# Reading a Nanobody Interface: Edits Against a DUF669 Protein

The starting design was a 121-residue nanobody directed at a DUF669 domain-containing protein from Faecalibacterium. It had no well-defined position on the target, so none of its residues could be assigned a partner. Every structure and binding outcome described here was predicted by computation, and none was measured.

Target sequence: MSELNYASALAALDGEFESASAQTGGSGVPAGRYNAILKEAKIVARTGGGIALSVSFIVTEGPYKGRYAFTSYGLSKNGLPFFKGFLQMIQLPLTKLSELEKALPLFPGHMCVIDVRPDRKNPQYTMTYVDRYLGMGNVADYLKPPAQPAAQDDLIPVDEPDDFPFN

Starting design: EVQLVESGGGLVQPGGSLRLSCAASGFTFIDYIMSWVRQAPGKGLEWIGRILTETLYNYNPSLKSLVTISRDNSKNTLYLQMNSLRAEDTATYYCATTDIKSATEGGYDYWGQGTTVTVSS

The two are predicted to dock like this:
């Protein structure tokens, strides 16, 4: 008989969590800068309490095209300035945090330059920062590899009987 | 049957203005993100902007100063106002939709047939 509403939980925030941290298993790319597209933003609960916005990116070009990178923004007194900076970067005009859940459909598709760096405290993990806005793309263009051409069969050498000149 | 019908395209001189319309039917208009996308001859698709509500929208920053997107939910109509048009704005202009419930999956659910804008002296 009860429903949980993230907008209510966000409005009731007392603010007590740190800056964004990449606790979701890290990025699938080496440290470096990449053109990427925002795939999804979702509100998540953190261990120890509190709420964050988890953000995933897909690299759009280069040798790591199609790989994921992740970041998050704490939705707390300490994290809100960083979250507002991110909203301004992607030019999403959200004036009330309680409207964030309604605004989630407007997050996918933003193209950015992302900066993947080793974490200072745990260098085996990476942290992802959004460095610059590039515009809007279509996420669907990056979710599937192109249709499989016959070239994948060309990676395995095959002797065809009809092509045996010495037979 | 879902229909998106763009109108208002045509020939315009450089420096001119043009307002495009997209009439929508066959779906609950307020449940969809409405978008404008254009394709110049021989080029790929270029996103112009999208709108969910009067306060929830975004634009391609390279076009932000040249265009304004609005929607009239009482008429199920999406608008694109373009000003200070230049030859590089010659393109086919499409409206496209994304269901709010599936927006995180990407893509466009439906497309209009497009309206052609030609900017030429």
């Amino acid at each position: 008989m009860s429903e949980l509403n993230y907008a209510s939980a966000l409005a009731a925030l007392d603010g007590e969590f740190e800056s964004a941290s990449a606790q979701t298993g890290g990025s699938g790319v080496p440290a470096g800068r990449y053109n990427a597209i925002l795939k999804e933003a979702k509100i998540v609960a953190r261990t120890g309490g509190g709420i964050a916005l988890s953000v995933s990116f897909i690299v759009t070009e280069g040798p790591y095209k199609g790989r994921y990178a992740f970041t998050s923004y704490g939705l707390s007194k300490n994290g809100l300035p960083f979250f507002k900076g991110f909203l301004q970067m992607i030019q999403l005009p959200l004036t009330k945090l309680s409207e964030l859940e309604k605004a989630l459909p407007l997050f996918p598709g933003h193209m950015c330059v992302i900066d993947v760096r080793p974490d200072r405290k745990n260098p085996q993990y990476t942290m992802t920062y959004v460095d610059r806005y590039l515009g809007m793309g279509n996420v669907a263009d990056y979710l599937k590899p192109p249709a499989q051409p016959a070239a994948q069969d060309d990676l395995i050498p095959v002797d065809e009987p009809d092509d045996f000149p010495f037979n | 049957e879902v229909q998106l019908v763009e109108s208002g395209g045509g020939l315009v001189q450089p420096g001119g203005s043009l307002r495009l319309s997209c009439a929508a039917s066959g779906f609950t208009f307020i449940d969809y993100i409405m978008s404008w996308v254009r394709q110049a001859p021989g080029k790929g698709l270029e996103w112009i902007g999208r709108i969910l509500t009067e306060t929830l929208y975004n634009y391609n920053p390279s076009l932000k100063s040249l265009v304004t997107i609005s929607r009239d939910n009482s008429k199920n109509t999406l608008y694109l106002q373009m000003n200070s048009l230049r030859a590089e704005d010659t393109a086919t202009y499409y409206c496209a939709t994304t269901d709010i419930k599936s927006a995180t999956e990407g893509g466009y659910d439906y497309w209009g047939q497009g309206t052609t804008v030609t900017v030429s002296s």

Residues are numbered sequentially along each chain, not by an antibody scheme. Each design was made from, and compared with, the best one so far, called the parent.

## Design 1: T55M

Thr55 in the binder's CDR2, with no assignable contacts, became the longer, nonpolar methionine. Carrying T55M, the binder formed a weaker predicted interaction than the parent. Its placement remained uncertain, so no contact explained the loss, and Thr55 stayed.

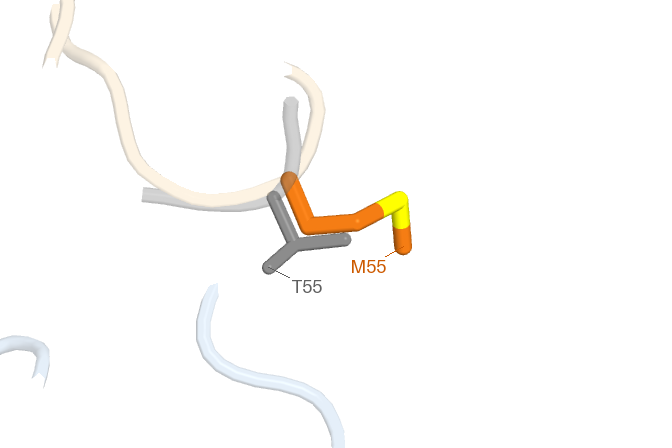
T55M, with the parent laid onto the new pose and no target residue near enough to draw; close-ups show old side chains gray, new ones orange and target residues blue. Each close-up shows one of several predicted models, with close polar atoms joined by dashes; the discussion ignores those that don't recur across predictions.

## Design 2: L56G

This edit removed the side chain of Leu56, another CDR2 residue without defined partners. The substitution reduced predicted affinity, and the binder still lacked a settled position. Glycine gives up hydrophobic surface and loosens the backbone, either of which might have mattered. Leu56 was retained.

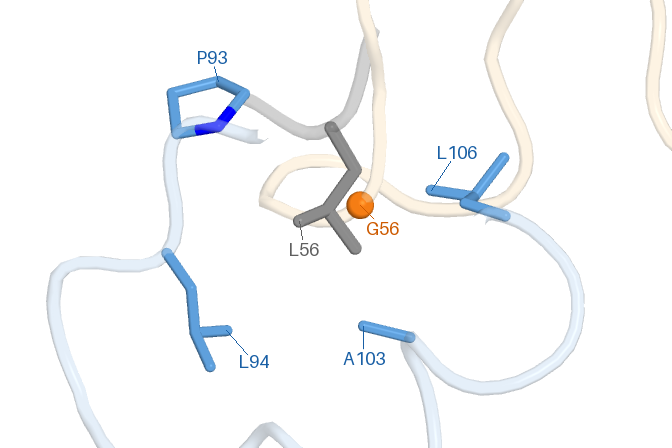
L56G, with target Pro93, Leu94, Ala103 and Leu106.

## Design 3: R50P

Arg50 in CDR2, whose contacts were likewise undefined, became proline. R50P yielded a binder expected to grip less firmly than the parent. No reliable pose emerged, although proline plausibly hurt by restricting the backbone and removing arginine's hydrogen-bond donors. The edit was dropped.

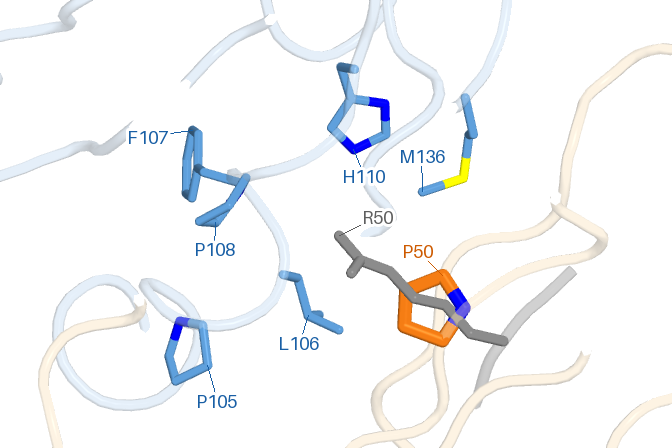
R50P, with target residues including Leu106, Pro108, His110 and Met136.

## Design 4: T104A

Thr104 in CDR3, also without known partners, was trimmed to alanine. The variant was predicted to associate more readily than the parent and became the new parent.

The binder now had a defined pose. Ala104 hydrogen-bonded through its backbone to target Lys39 and rested against target Glu40, both in a strand. Threonine has the same backbone groups, so the likely advantage was size: a small, unbranched side chain may have let the loop approach the strand.

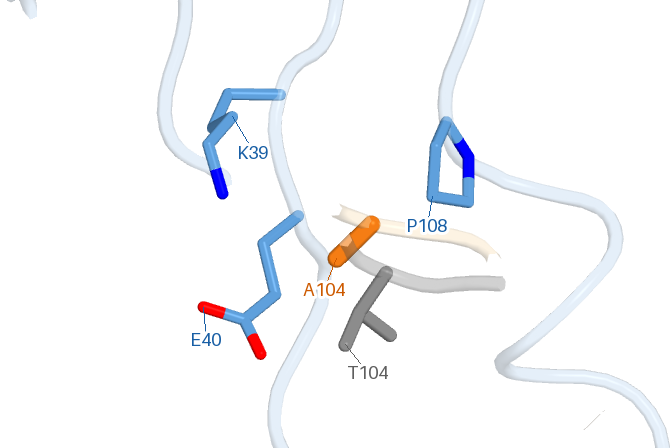
T104A, with target Lys39, Glu40 and Pro108.

## Design 5: L56E

In the new parent, binder Leu56 lay against Lys102 and Ala103 of a target helix. When it became glutamate, the modelled interaction suffered greatly, and the binder could no longer be placed reliably.

A nearby lysine does not guarantee a home for an acid, since much of its side chain is hydrocarbon. Together with L56G, the result suggested that this position needed nonpolar bulk. Leu56 stayed.

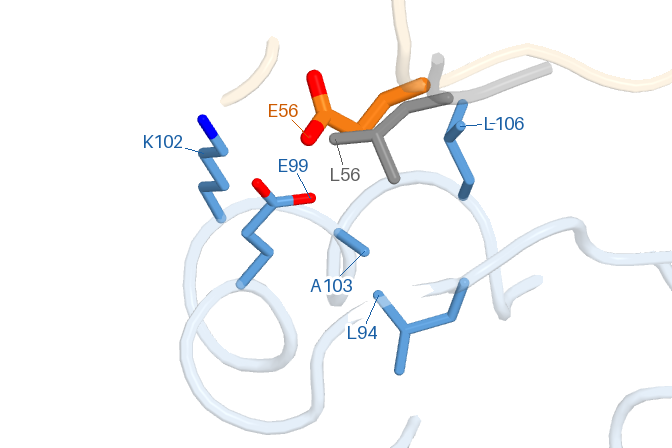
L56E, with target Leu94, Glu99, Lys102, Ala103 and Leu106.

## Design 6: G107K

Gly107 in CDR3, whose backbone hydrogen-bonded to target Asn138, became lysine. With G107K, the predicted interaction was weaker than the parent's, and the pose became uncertain. Glycine permits close approaches and unusual backbone angles, which that bond may have required. Gly107 was kept.

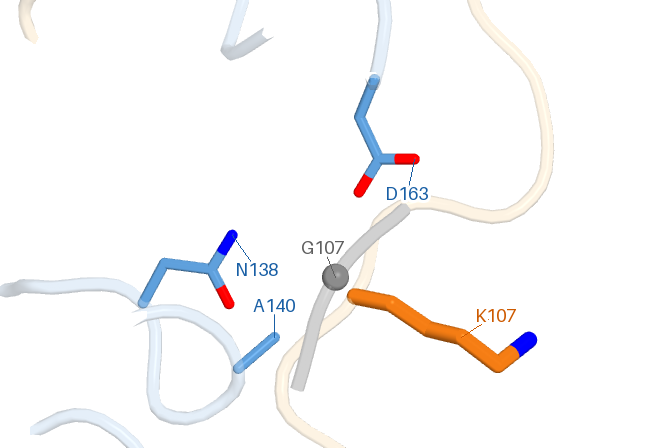
G107K laid onto the parent's pose, with target Asn138, Ala140 and Asp163.

## Design 7: R50F

Binder Arg50 hydrogen-bonded to the backbone of target Leu106 and Pro108 while leaning on Leu106 and Met136. Substituting phenylalanine sharply reduced predicted affinity and left no dependable pose. An aromatic ring offers bulk but cannot donate such bonds. Proline cannot either, so both results pointed to arginine's polar tip as important. Arg50 remained.

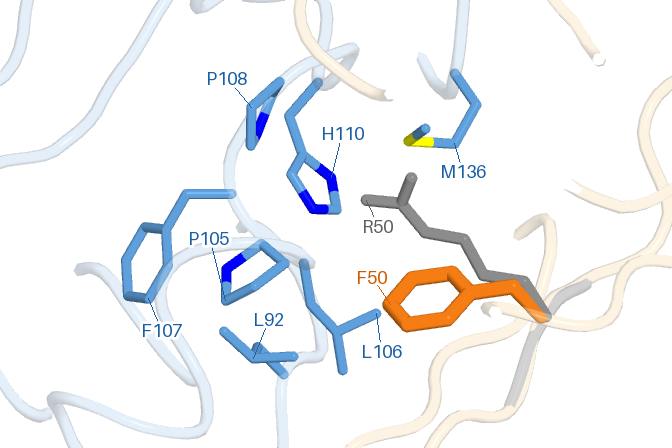
R50F laid onto the parent's pose, with target residues including Leu106, Pro108, His110 and Met136.

## Design 8: S102R

Ser102 in CDR3, which had no persistent contact with the target, became arginine. S102R gave a binder predicted to hold the target more firmly, and it was carried forward alongside T104A. The arginine found no lasting partner either, so the contacts did not explain the gain.

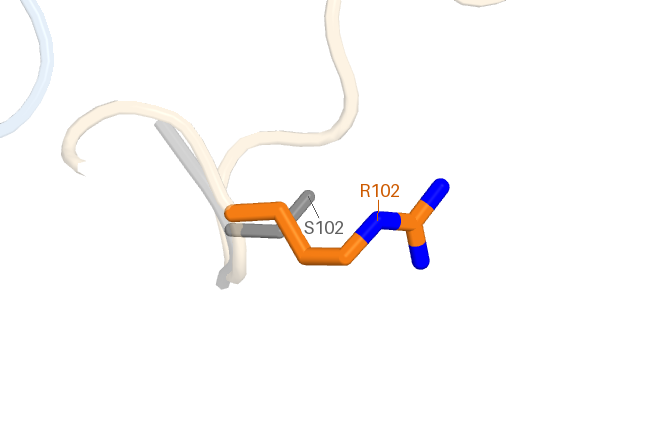
S102R, with no target residue near enough to draw.

## Design 9: T53L

Thr53 in CDR2, which only grazed target Lys102, became leucine. This variant was expected to associate less readily than the parent and was set aside.

Leu53 made no consistent contact. Binder Leu52 gained contact with target Pro105, but binder Arg50 lost its packing against target Met136, and binder Asn58 lost its hydrogen bond to target His110. The larger side chain may have shifted CDR2 at its neighbours' expense.

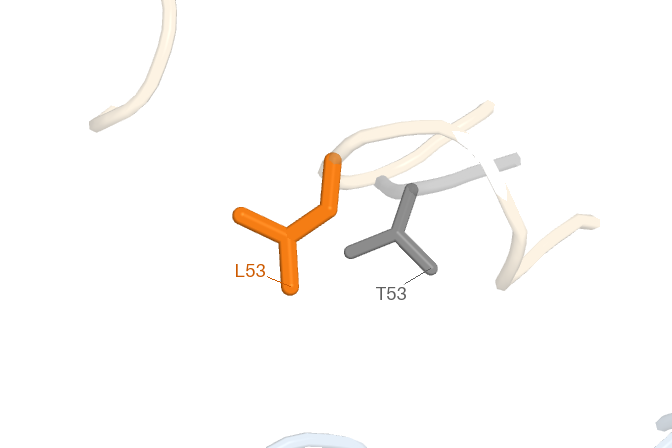
T53L, with the parent laid onto the new pose and no target residue near enough to draw.

## Design 10: G106L

Gly106 in CDR3 lightly brushed target Asn138, Val139 and Ala140. With leucine in its place, the computed interaction suffered badly, and the binder lost its defined position. Leucine may have fitted poorly so near the target, but no contacts were available to confirm this. The parent was unchanged.

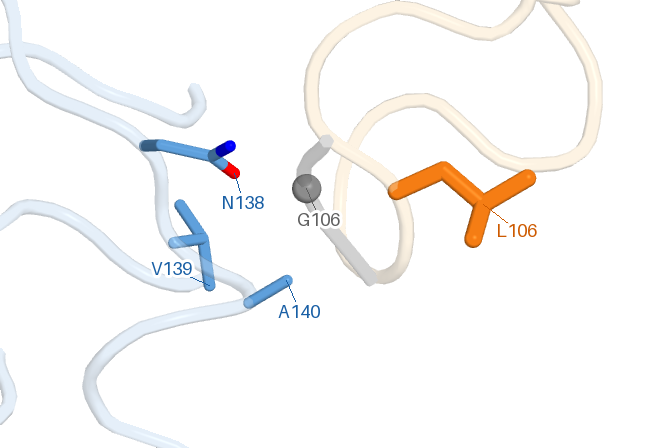
G106L, with target Asn138, Val139 and Ala140.

## Design 11: G106I

The same glycine, skimming target residues 138 to 140, next became isoleucine. Carrying G106I, the binder roughly matched the parent in predicted strength, and the edit was not adopted.

Ile106 made glancing contact with target Asn138 and Ala140, and binder Asn58 gained packing against target Gln91. Because leucine and isoleucine are isomers, size alone could not explain the G106L result. Branching may have mattered, although the contacts did not show how.

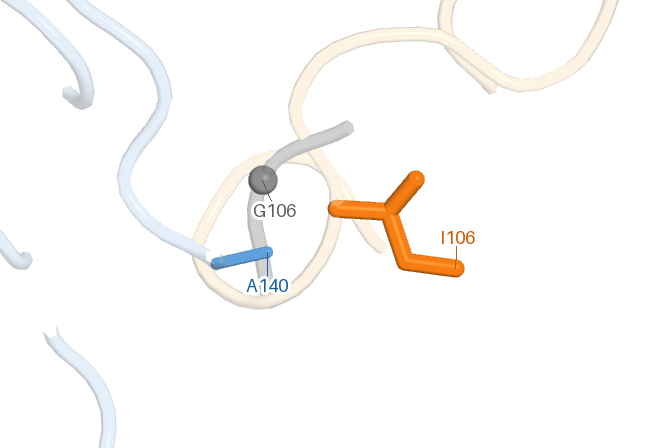
G106I, with the parent laid onto the new pose and target Ala140 drawn.

## Design 12: N58Q

Asn58 in CDR2, hydrogen-bonded to target His110, was lengthened by a methylene group to glutamine. The substitution greatly enhanced predicted affinity, and this design became the parent.

Gln58 kept the bond to His110, added hydrogen bonds to the backbone of target Ile90 and Leu106, and nestled against target Gln91, Leu92 and Leu106. The extra length probably brought the same amide within reach of more partners. That apparently outweighed the loss of binder Arg50's packing against target Met136 and binder Lys64's hydrogen bond to target Gln91.

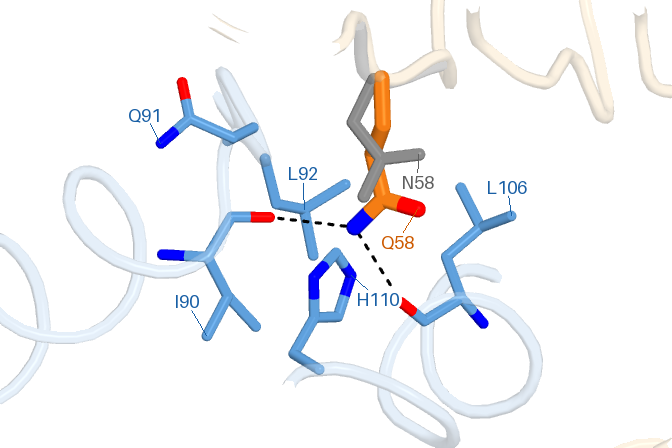
N58Q, with the parent laid onto the new pose and target Ile90, Gln91, Leu92, Leu106 and His110 drawn.

## Design 13: T53H

Binder Thr53, which in this parent sat against target Lys102, became histidine. T53H yielded a binder predicted to grip far less firmly. His53 had no stable target contact, while binder Leu52 again met target Pro105. This echo of T53L suggested that a bulkier residue rearranged the loop. Thr53 stayed.

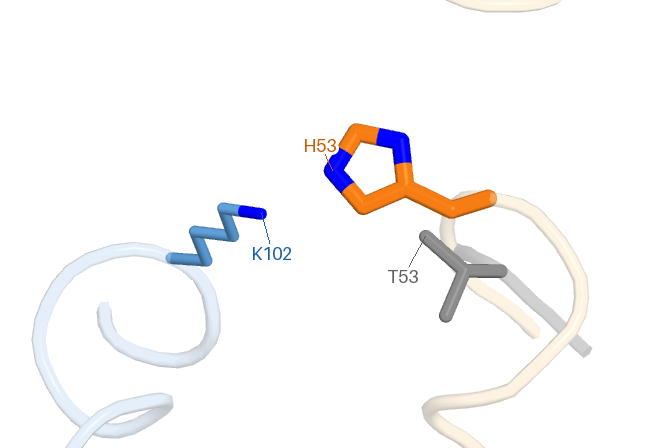
T53H, with target Lys102.

## Design 14: T53E

The same threonine, resting against target Lys102, became glutamate. The variant was predicted to associate far less readily than the parent and was not kept.

Glu53 nevertheless preserved the packing and formed a salt bridge with Lys102, so the contacts alone did not account for the loss. An exposed salt bridge may fail to repay the cost of shedding water. All three replacements were also larger than threonine and lacked its beta branch, hinting that its compact shape mattered.

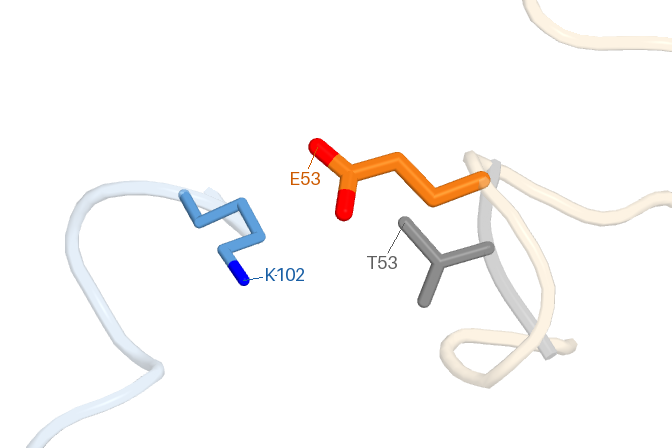
T53E, with target Lys102.

## Design 15: D99N

Asp99 in CDR3, without a regular target partner, became its neutral counterpart, asparagine. The predicted interaction was essentially unaffected. Asn99 also made no sustained contact, suggesting that this charge mattered little. The parent kept Asp99.

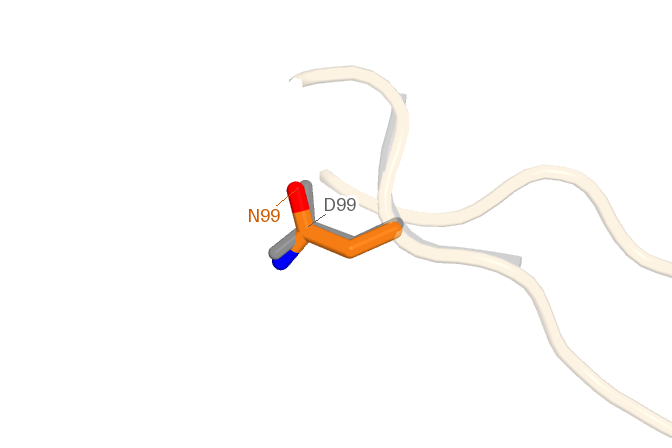
D99N, with no target residue near enough to draw.

## The final design: N58Q/S102R/T104A

Design 12 was the best of the series, with a confidently modelled interface and much stronger predicted binding than the starting design.

Final sequence: EVQLVESGGGLVQPGGSLRLSCAASGFTFIDYIMSWVRQAPGKGLEWIGRILTETLYQYNPSLKSLVTISRDNSKNTLYLQMNSLRAEDTATYYCATTDIKRAAEGGYDYWGQGTTVTVSS

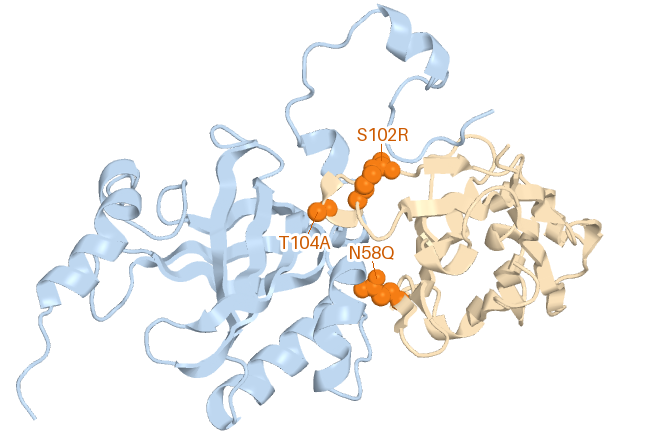
The whole final complex, with the target pale blue, the binder pale orange and the N58Q/S102R/T104A side chains as orange spheres.

## What this target wants from a binder

The predictions favored long hydrogen-bond donors in CDR2, with Arg50 and Gln58 both reaching the target backbone at Leu106. Nonpolar contacts surrounded them: binder Ile33, Leu52, Ile100 and Ala103 together covered target Pro105 and Leu106, while a compact Thr53 and a hydrophobic Leu56 met the helix at target Lys102. From the framework, Trp47 lay against target Met136, and Pro61 against target Gln91 and Tyr133. Of these binder positions, only 50, 53, 56 and 58 were varied.

In CDR3, the predictions favored small residues where the binder's backbone did the bonding, with Ala104 at target Lys39 and Gly107 at target Asn138. They also preferred arginine to serine at binder position 102, for no evident reason, and tolerated isoleucine at 106 and asparagine at 99.

They disfavored proline or phenylalanine at binder position 50, methionine at 55, glycine or glutamate at 56, leucine at 106 and lysine at 107. At 53, they favored threonine over every larger side chain tried, even one that made a salt bridge.